# Minibinder contacts with an ACT domain-containing protein

A phenylalanine projects from a loop of the target, an ACT domain-containing protein, next to strands that mix hydrophobic side chains with arginines. A 67-residue minibinder is modelled against this surface. All structures and binding effects here, however plausible, are computed rather than measured.

Target sequence: MKLKQISVFLENRKGRLKNAIHALSEAGINIRALSIADTSEFGILRMIVSDPELARRALEERNFVVRVNDVIAVEVPDEPGGLDGILGVLTDHDINVEYIYAFVEKKGEKAVVVIRTEDVDEGIRALEDAGIPVLSSDDILIL

Starting binder: GKKFYKVYAFDNPDDEKRQLIAAVEHEGDPDEVLAIFDEGEKLEAEYISKEEFEELKKKKNLIVIEQ

Here is the predicted structure of the unmutated complex.
């Protein structure tokens, strides 16, 4: 099962980020990974959460604009060149990486990163063909 | 003068399941409107009338940008 990301579109107003996080807290949702990207006028909060569908509903009830996206999660060796090797596989397959962010917790000795590729299915195929396991939504639940 | 847009997000170029995310009042061209948002998102802008823009402002779960 492909990993789901929650994307929350934030107008640049004071308190909007906190309100989004509070909505998830009230719904009992754990945030496993997050990243925020800003412009001067607008922000996007990207998250991996314990219950994506509940998260979407909780946020939409609070008048947030929410998307659910497919993303890729992989283990990265905690050593020099670990991430470079993974990105090299994607580059060798002409797969553009749109963004990357990390999980809060490691899986044993390895970091877990989220990768959004231009074509997620092609990204998964390229990584698996190179012998790099892609983590499922079930794999993420047990971290 | 000012123009009015709706902005859709999508996952794939041919994705019929695009999602309306914003209604925008802006003086610039579609590319300038899209530059308001993060480049990590696949977005497209469509011109709309002022009347449609005013109706969209009443919707929930929609970003509204006015100049």
């Amino acid at each position: 099962m492909k990993l789901k990301q929650i994307s929350v579109f934030l107008e640049n107003r004071k308190g909007r980020l906190k309100n989004a996080i509070h909505a998830l807290s009230e719904a009992g949702i754990n945030i496993r990974a997050l990243s925020i990207a800003d412009t001067s006028e607008f922000g996007i909060l990207r998250m991996i959460v314990s219950d994506p569908e509940l998260a979407r509903r909780a946020l939409e009830e609070r008048n947030f604009v929410v998307r659910v996206n497919d993303v890729i999660a992989v283990e990265v060796p905690d050593e020099p060149g670990g991430l470079d090797g993974i990105l090299g596989v994607l580059t060798d397959h002409d797969i553009n990486v749109e963004y990357i962010y990390a999980f809060v917790e490691k899986k044993g000795e390895k970091a877990v990163v989220v990768i959004r590729t231009e074509d997620v299915d092609e990204g998964i195929r390229a990584l698996e063909d190179a012998g790099i396991p892609v983590l499922s939504s079930d794999d993420i639940l047990i971290l | 003068g000012k123009k009015f847009y709706k902005v859709y997000a999508f996952d794939n170029p041919d994705d019929e399941k695009r999602q309306l995310i914003a209604a925008v009042e802006h003086e610039g061209d579609p590319d300038e409107v899209l530059a308001i948002f993060d480049e990590g998102e696949k977005l497209e802008a469509e011109y709309i009338s002022k009347e449609e823009f005013e109706e969209l402002k009443k919707k929930k779960n929609l970003i509204v940008i006015e100049q």

Each candidate makes one or more swaps in the reference, the best binder up to that point.

## Binder loops facing the target's arginines

Carrying Glu41Phe, the binder is predicted to interact far more weakly than the starting reference. Its loop residue Glu41 rests against target Phe9 and Ile44 and forms a salt bridge with target Arg46. The candidate has no reliable pose, so blaming the lost charge is only an inference.

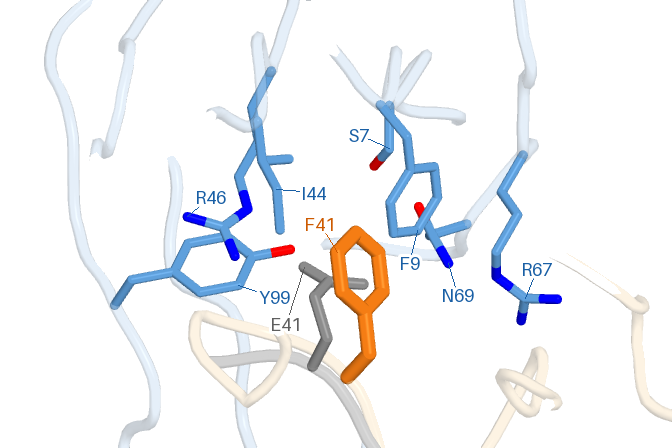
Glu41Phe laid onto the reference pose, with the old side chain gray, the new one orange and target residues, including Phe9, Ile44 and Arg46, blue. These views use one predicted model apiece and draw its polar contacts as dashes; the discussion ignores those that don't recur across predictions.

In silico, the Asp11Asn candidate's affinity declines relative to the reference. Binder Asp11, in a loop, pairs with target Arg67 and Arg116 and hydrogen-bonds to target Asn69. The neutral amide instead contacts target Val68 and has a backbone hydrogen bond with Arg116. New contacts elsewhere, including a salt bridge from binder Glu41 to target Arg67, apparently fail to compensate.

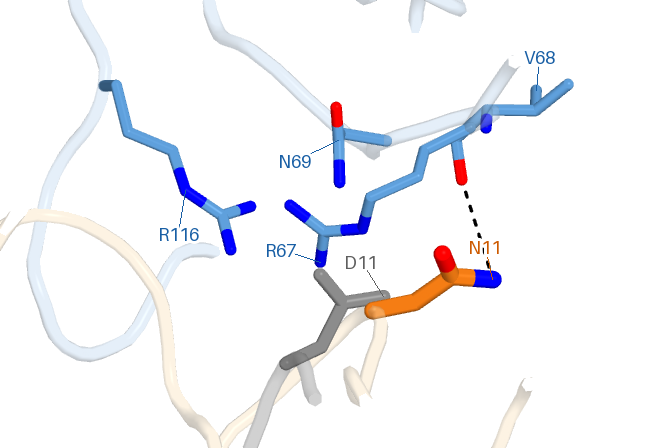
Asp11Asn beside target Arg67, Val68, Asn69 and Arg116.

Pro13Asn is worth a look because it greatly impairs predicted binding. This loop proline has no stable target contact, and asparagine only grazes target Asp70. Binder Asn12 gains a hydrogen bond to target Arg116, but binder Asp11 lets go of target Asn69, and binder Lys42 of target Glu98. Proline's rigidity may help position the loop.

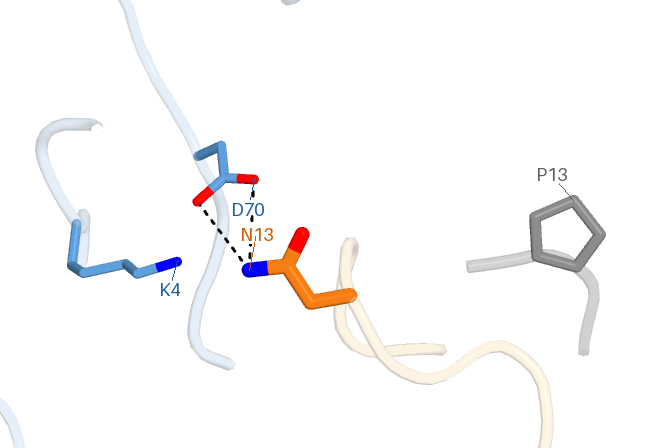
Pro13Asn near target Lys4 and Asp70, with the old binder laid onto the new pose.

Engineered into the reference, Asp15Glu roughly preserves modelled binding. Neither acid makes lasting contact with the target from this loop position, which may be why the extra methylene matters little. The starting binder remains the reference.

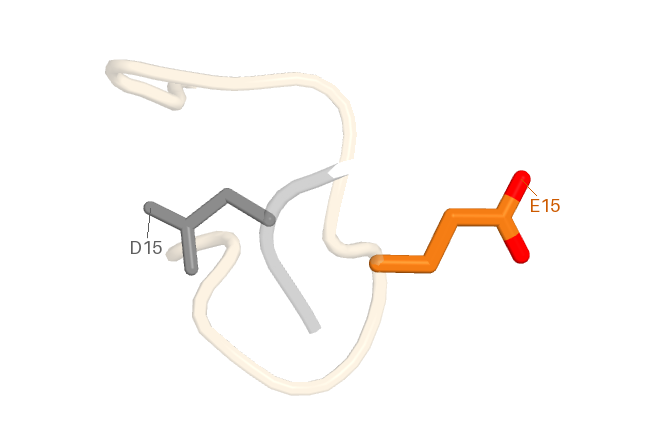
Asp15Glu, with the old binder laid onto the new pose and no target residue close enough to draw.

## Around the target's Phe42 loop

With Asn12Lys + Lys17Asp + Ile36Met + Asp38Pro, the binder forms a stronger predicted interaction than the reference. Binder loop positions 12 and 17 have no stable target contact before or after. In the binder's helix, Met36 keeps isoleucine's backbone hydrogen bond to target Thr39 and its packing against target Glu41, and also reaches target Phe42.

Binder Asp38 touches target Ile44 and pairs with target Arg46. Proline gives up that salt bridge but nestles against the target's Ala37, Asp38, Thr39, Phe42, Gly43 and Ile44. Broader packing plausibly explains the gain, though no swap is tested alone. All four carry forward in the new reference.

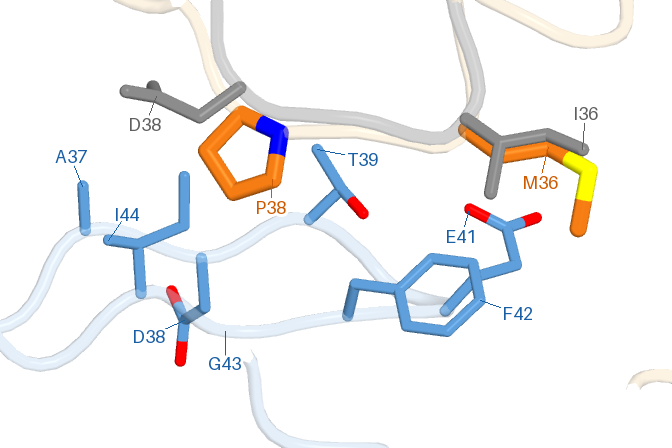
Asp38Pro and Ile36Met against the target's Ala37, Thr39, Glu41, Phe42 and Ile44.

The computed affinity of the Glu39Gln candidate is about on par with the reference. Both residues hydrogen-bond to target Arg46 through the binder's loop backbone, so the side-chain charge seems dispensable. The swap is not kept.

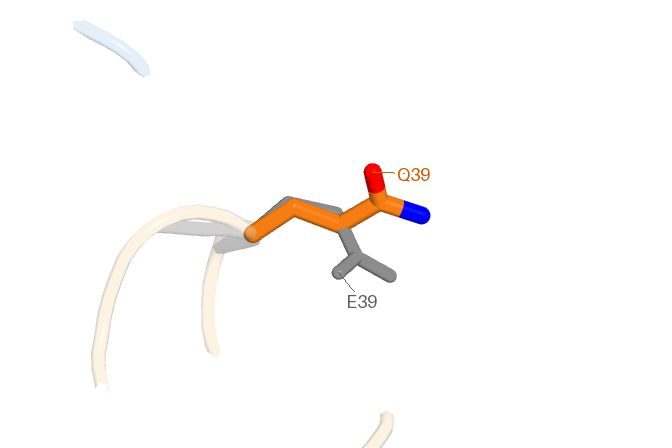
Glu39Gln, with no target residue near enough to be drawn.

Ala9Trp + Pro38Leu merits attention because it sharply weakens predicted binding. On the binder's first strand, tryptophan keeps alanine's packing against target Arg67 and reaches target Phe9, but the backbone hydrogen bond to Arg67 disappears. Binder Asp11 and Gln19 also lose that arginine, although binder Asp17 gains a backbone bond to it. Leu38 lacks proline's contacts with target Phe42 and Gly43, and binder Met36 slips off Phe42. Added bulk at either position could be responsible.

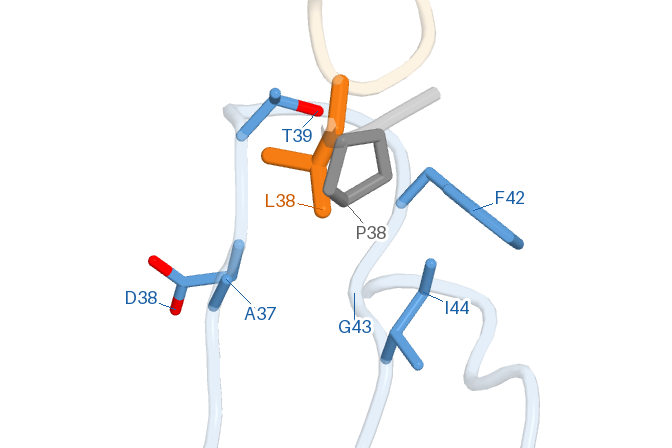
Pro38Leu beside the target's Ala37, Asp38, Thr39, Phe42, Gly43 and Ile44.

## The target's Asn63 loop and neighbouring strands

Introduced into the reference, Asn61Glu loosens modelled binding. The binder's loop asparagine hydrogen-bonds to the backbone of target Glu60 and Phe64, and its own backbone bonds to target Asn63. Glutamate loses these bonds and lies against Glu60 and Asn63. Its side chain cannot donate a hydrogen bond and brings a negative charge close to Glu60, both likely costs.

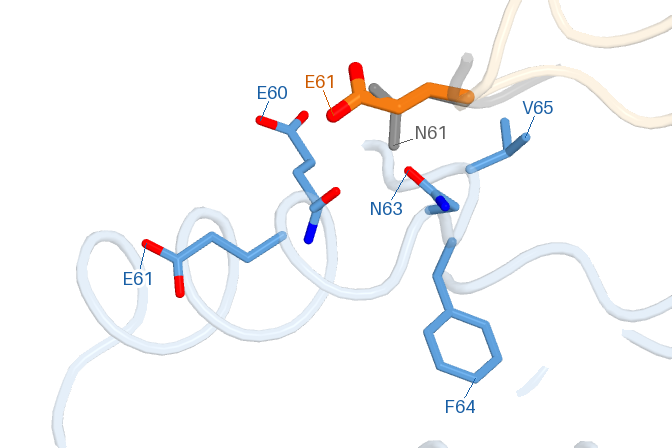
Asn61Glu near target Glu60, Asn63 and Phe64.

Carrying Pro38Glu + Lys60Tyr + Asn61Ser + Ile63Lys, the binder is expected to bind far more weakly than the reference. The swaps replace the closely packed proline, a loop lysine that skims target Asn63, the hydrogen-bonding asparagine, and a fourth-strand isoleucine lying against target Phe9, Glu11, Phe42 and Val65. Putting charges at two packing positions may be the problem, but with no dependable pose the new contacts are unknown.

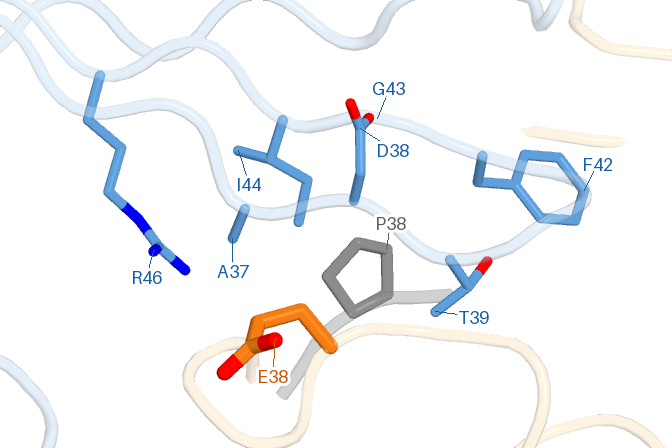
Pro38Glu with target Thr39, Phe42, Ile44 and Arg46.

In silico, affinity for Ile21Ala + Met36Trp + Glu41Tyr + Leu62Val falls far below that of the reference. On the binder's second strand, Ile21 covers target Phe9 and Val65, which alanine may be too short to do. Tryptophan adds bulk where methionine meets target Phe42, and tyrosine removes the acid paired with target Arg46. Binder Leu62, in a loop, only brushes Val65. The candidate cannot be placed with confidence, and the swaps' effects cannot be separated.

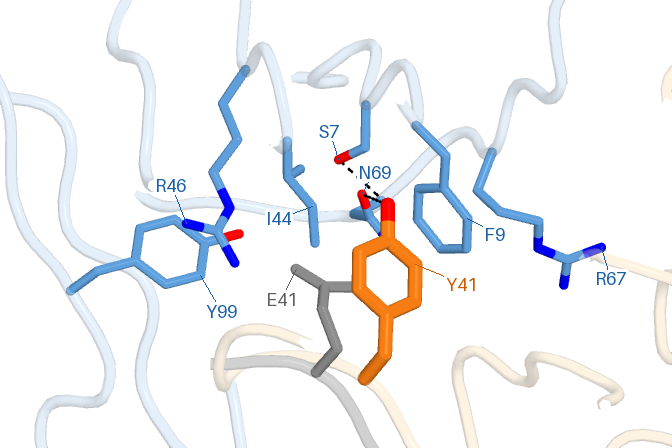
Glu41Tyr with target Phe9, Ile44 and Arg46.

## Polar contacts at target Arg46 and Arg67

Gln19Lys + Glu41Ile is worth examining because it severely impairs predicted binding. Gln19, on the binder's second strand, hydrogen-bonds to target Arg67 and the backbone of target Val66. Lysine keeps the Val66 bond and gains a salt bridge with target Glu60, but loses Arg67. Binder Ile41 retains the packing against target Phe9 and Ile44 without the Arg46 salt bridge. Packing alone may therefore be insufficient at position 41, though the lysine could share the blame.

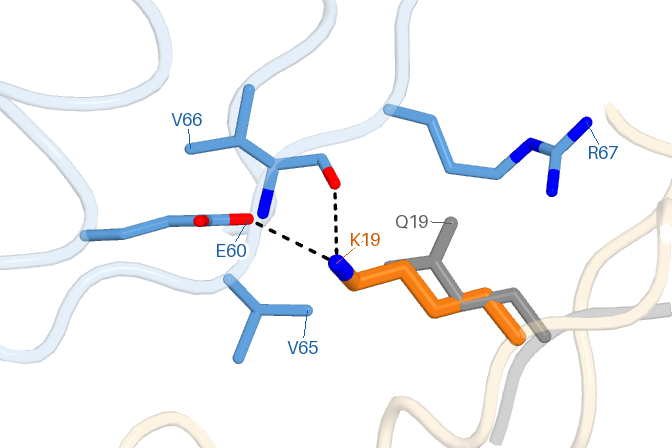
Gln19Lys beside target Glu60, Val65, Val66 and Arg67.

Built into the reference, Asp11Glu + Pro38Asp + Glu39Asp + Leu62Val loosens computed binding. The binder's longer Glu11 keeps target Arg116 but exchanges the salt bridge to target Arg67 for a hydrogen bond to target Asn69. Restoring binder Asp38 recovers the bridge to target Arg46 and sacrifices most of proline's packing. Binder Asp39 loses the backbone bond to Arg46 and just reaches target Glu98, while Val62, like leucine, grazes target Val65. Binder Met36 also loses target Phe42, and binder Lys42 its bridge to Glu98, so several losses may add up.

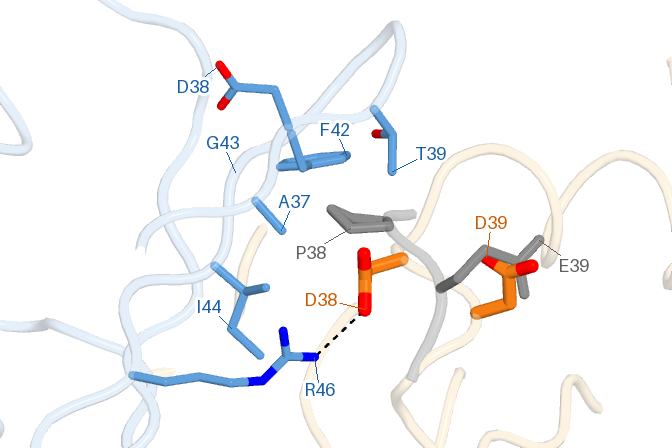
Pro38Asp and Glu39Asp near target Thr39, Phe42, Ile44 and Arg46.

With Asp11Leu + Gln19Asp + Glu39Gln + Gly40Ile, the binder's predicted interaction is much weaker than that of the reference. Two side chains that hold target Arg67 are replaced, and a branched residue displaces a loop glycine that lightly touches target Arg46, Glu98 and Tyr99. No trustworthy pose emerges. Because Glu39Gln alone changes little, the other swaps are likelier causes.

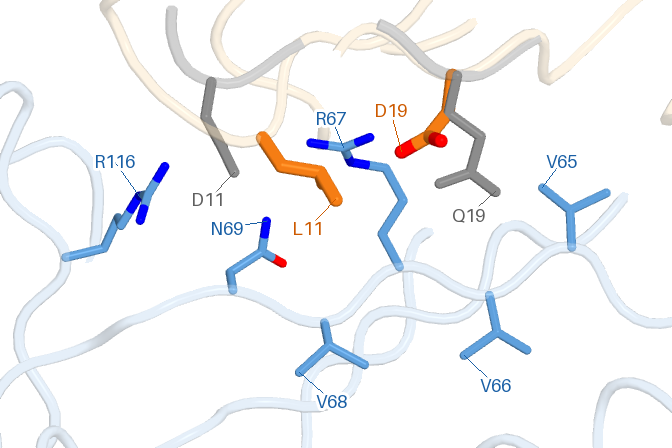
Asp11Leu and Gln19Asp laid onto the reference pose, near target Val66, Arg67, Asn69 and Arg116.

## The patch around target Phe9 and Phe42

In silico, the Ile63Leu candidate's affinity improves over the reference. On the binder's fourth strand, leucine keeps isoleucine's contacts with target Phe9, Glu11, Phe42 and Val65 and adds target Leu10. The two residues are the same size, so moving the branch outward probably gives a better fit. This candidate becomes the reference.

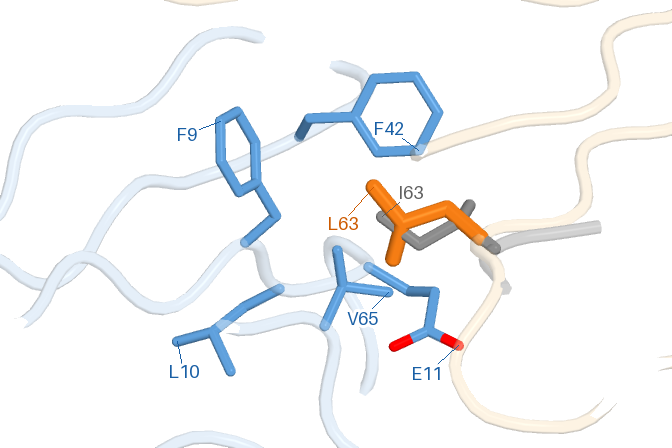
Ile63Leu against target Phe9, Leu10, Glu11, Phe42 and Val65.

Glu41Phe deserves a look in this background too, because it greatly reduces predicted binding. The ring keeps glutamate's packing partners, target Phe9 and Ile44, and adds target Ser7, but the salt bridge to target Arg46 is gone. Binder Pro38 also loses touch with target Ala37 and Asp38. As a lone swap, it supports the inference that this position needs its charge.

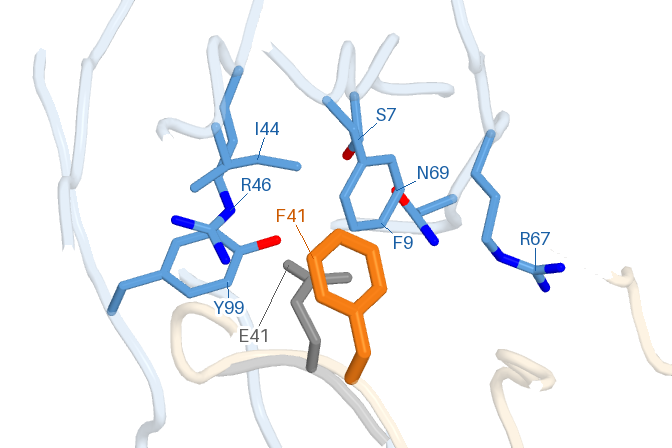
Glu41Phe among target Ser7, Phe9, Ile44 and Arg46.

Engineered into the reference, Asp14Gln + Ile65Asn tightens modelled binding. Binder loop position 14 has no persistent target contact with either residue. On the fourth strand, Asn65 lies against target Phe42 as isoleucine does, and binder Asn61 gains packing against target Asn63. These small changes do not clearly explain the gain, and neither swap can be credited alone. Both are kept.

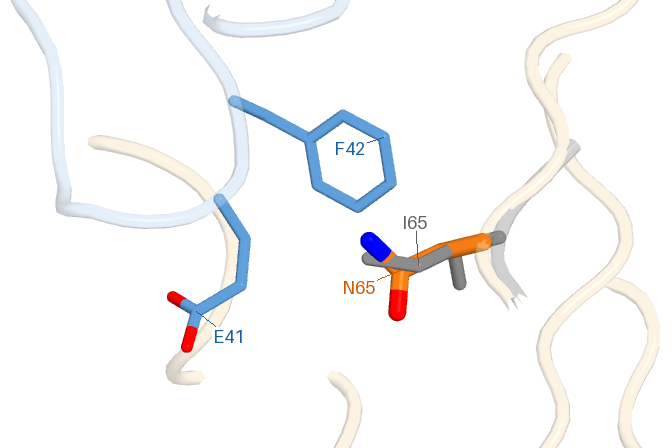
Ile65Asn beside target Glu41 and Phe42.

## The whole interface

The best design carries Asn12Lys + Asp14Gln + Lys17Asp + Ile36Met + Asp38Pro + Ile63Leu + Ile65Asn and is predicted to bind far better than the starting binder.

Final binder: GKKFYKVYAFDKPQDEDRQLIAAVEHEGDPDEVLAMFPEGEKLEAEYISKEEFEELKKKKNLLVNEQ

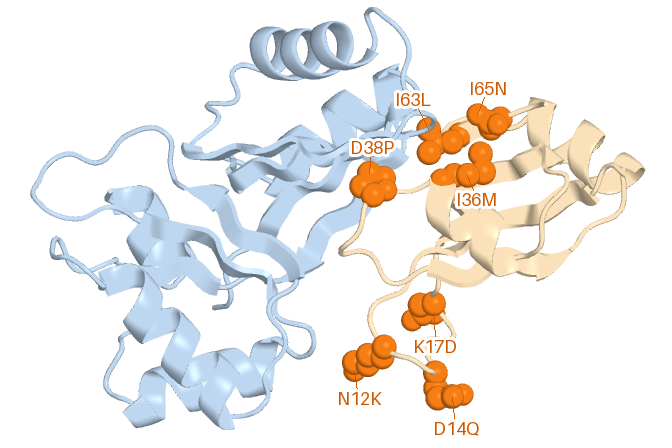
The whole final complex, with the target pale blue, the binder pale orange and side chains that differ from the start as orange spheres.

The predictions favor well-fitted nonpolar side chains on the binder: Ile21 and Leu63 over target Phe9 and Val65, and Met36 with Pro38 against the target's Phe42 loop. Binder Phe37 and Asn65 also meet that ring, and position 65 need not be hydrophobic.

Around this packing, they favor binder Glu41 paired with target Arg46, binder Asp11 and Gln19 holding target Arg67, and a hydrogen-bond donor at binder Asn61. They disfavor neutralizing Asp11, making position 41 hydrophobic or aromatic, placing an acid at 61, and replacing Pro13 with asparagine. Larger side chains at binder positions 9 and 38 also look unfavorable, though that evidence comes only from combined swaps.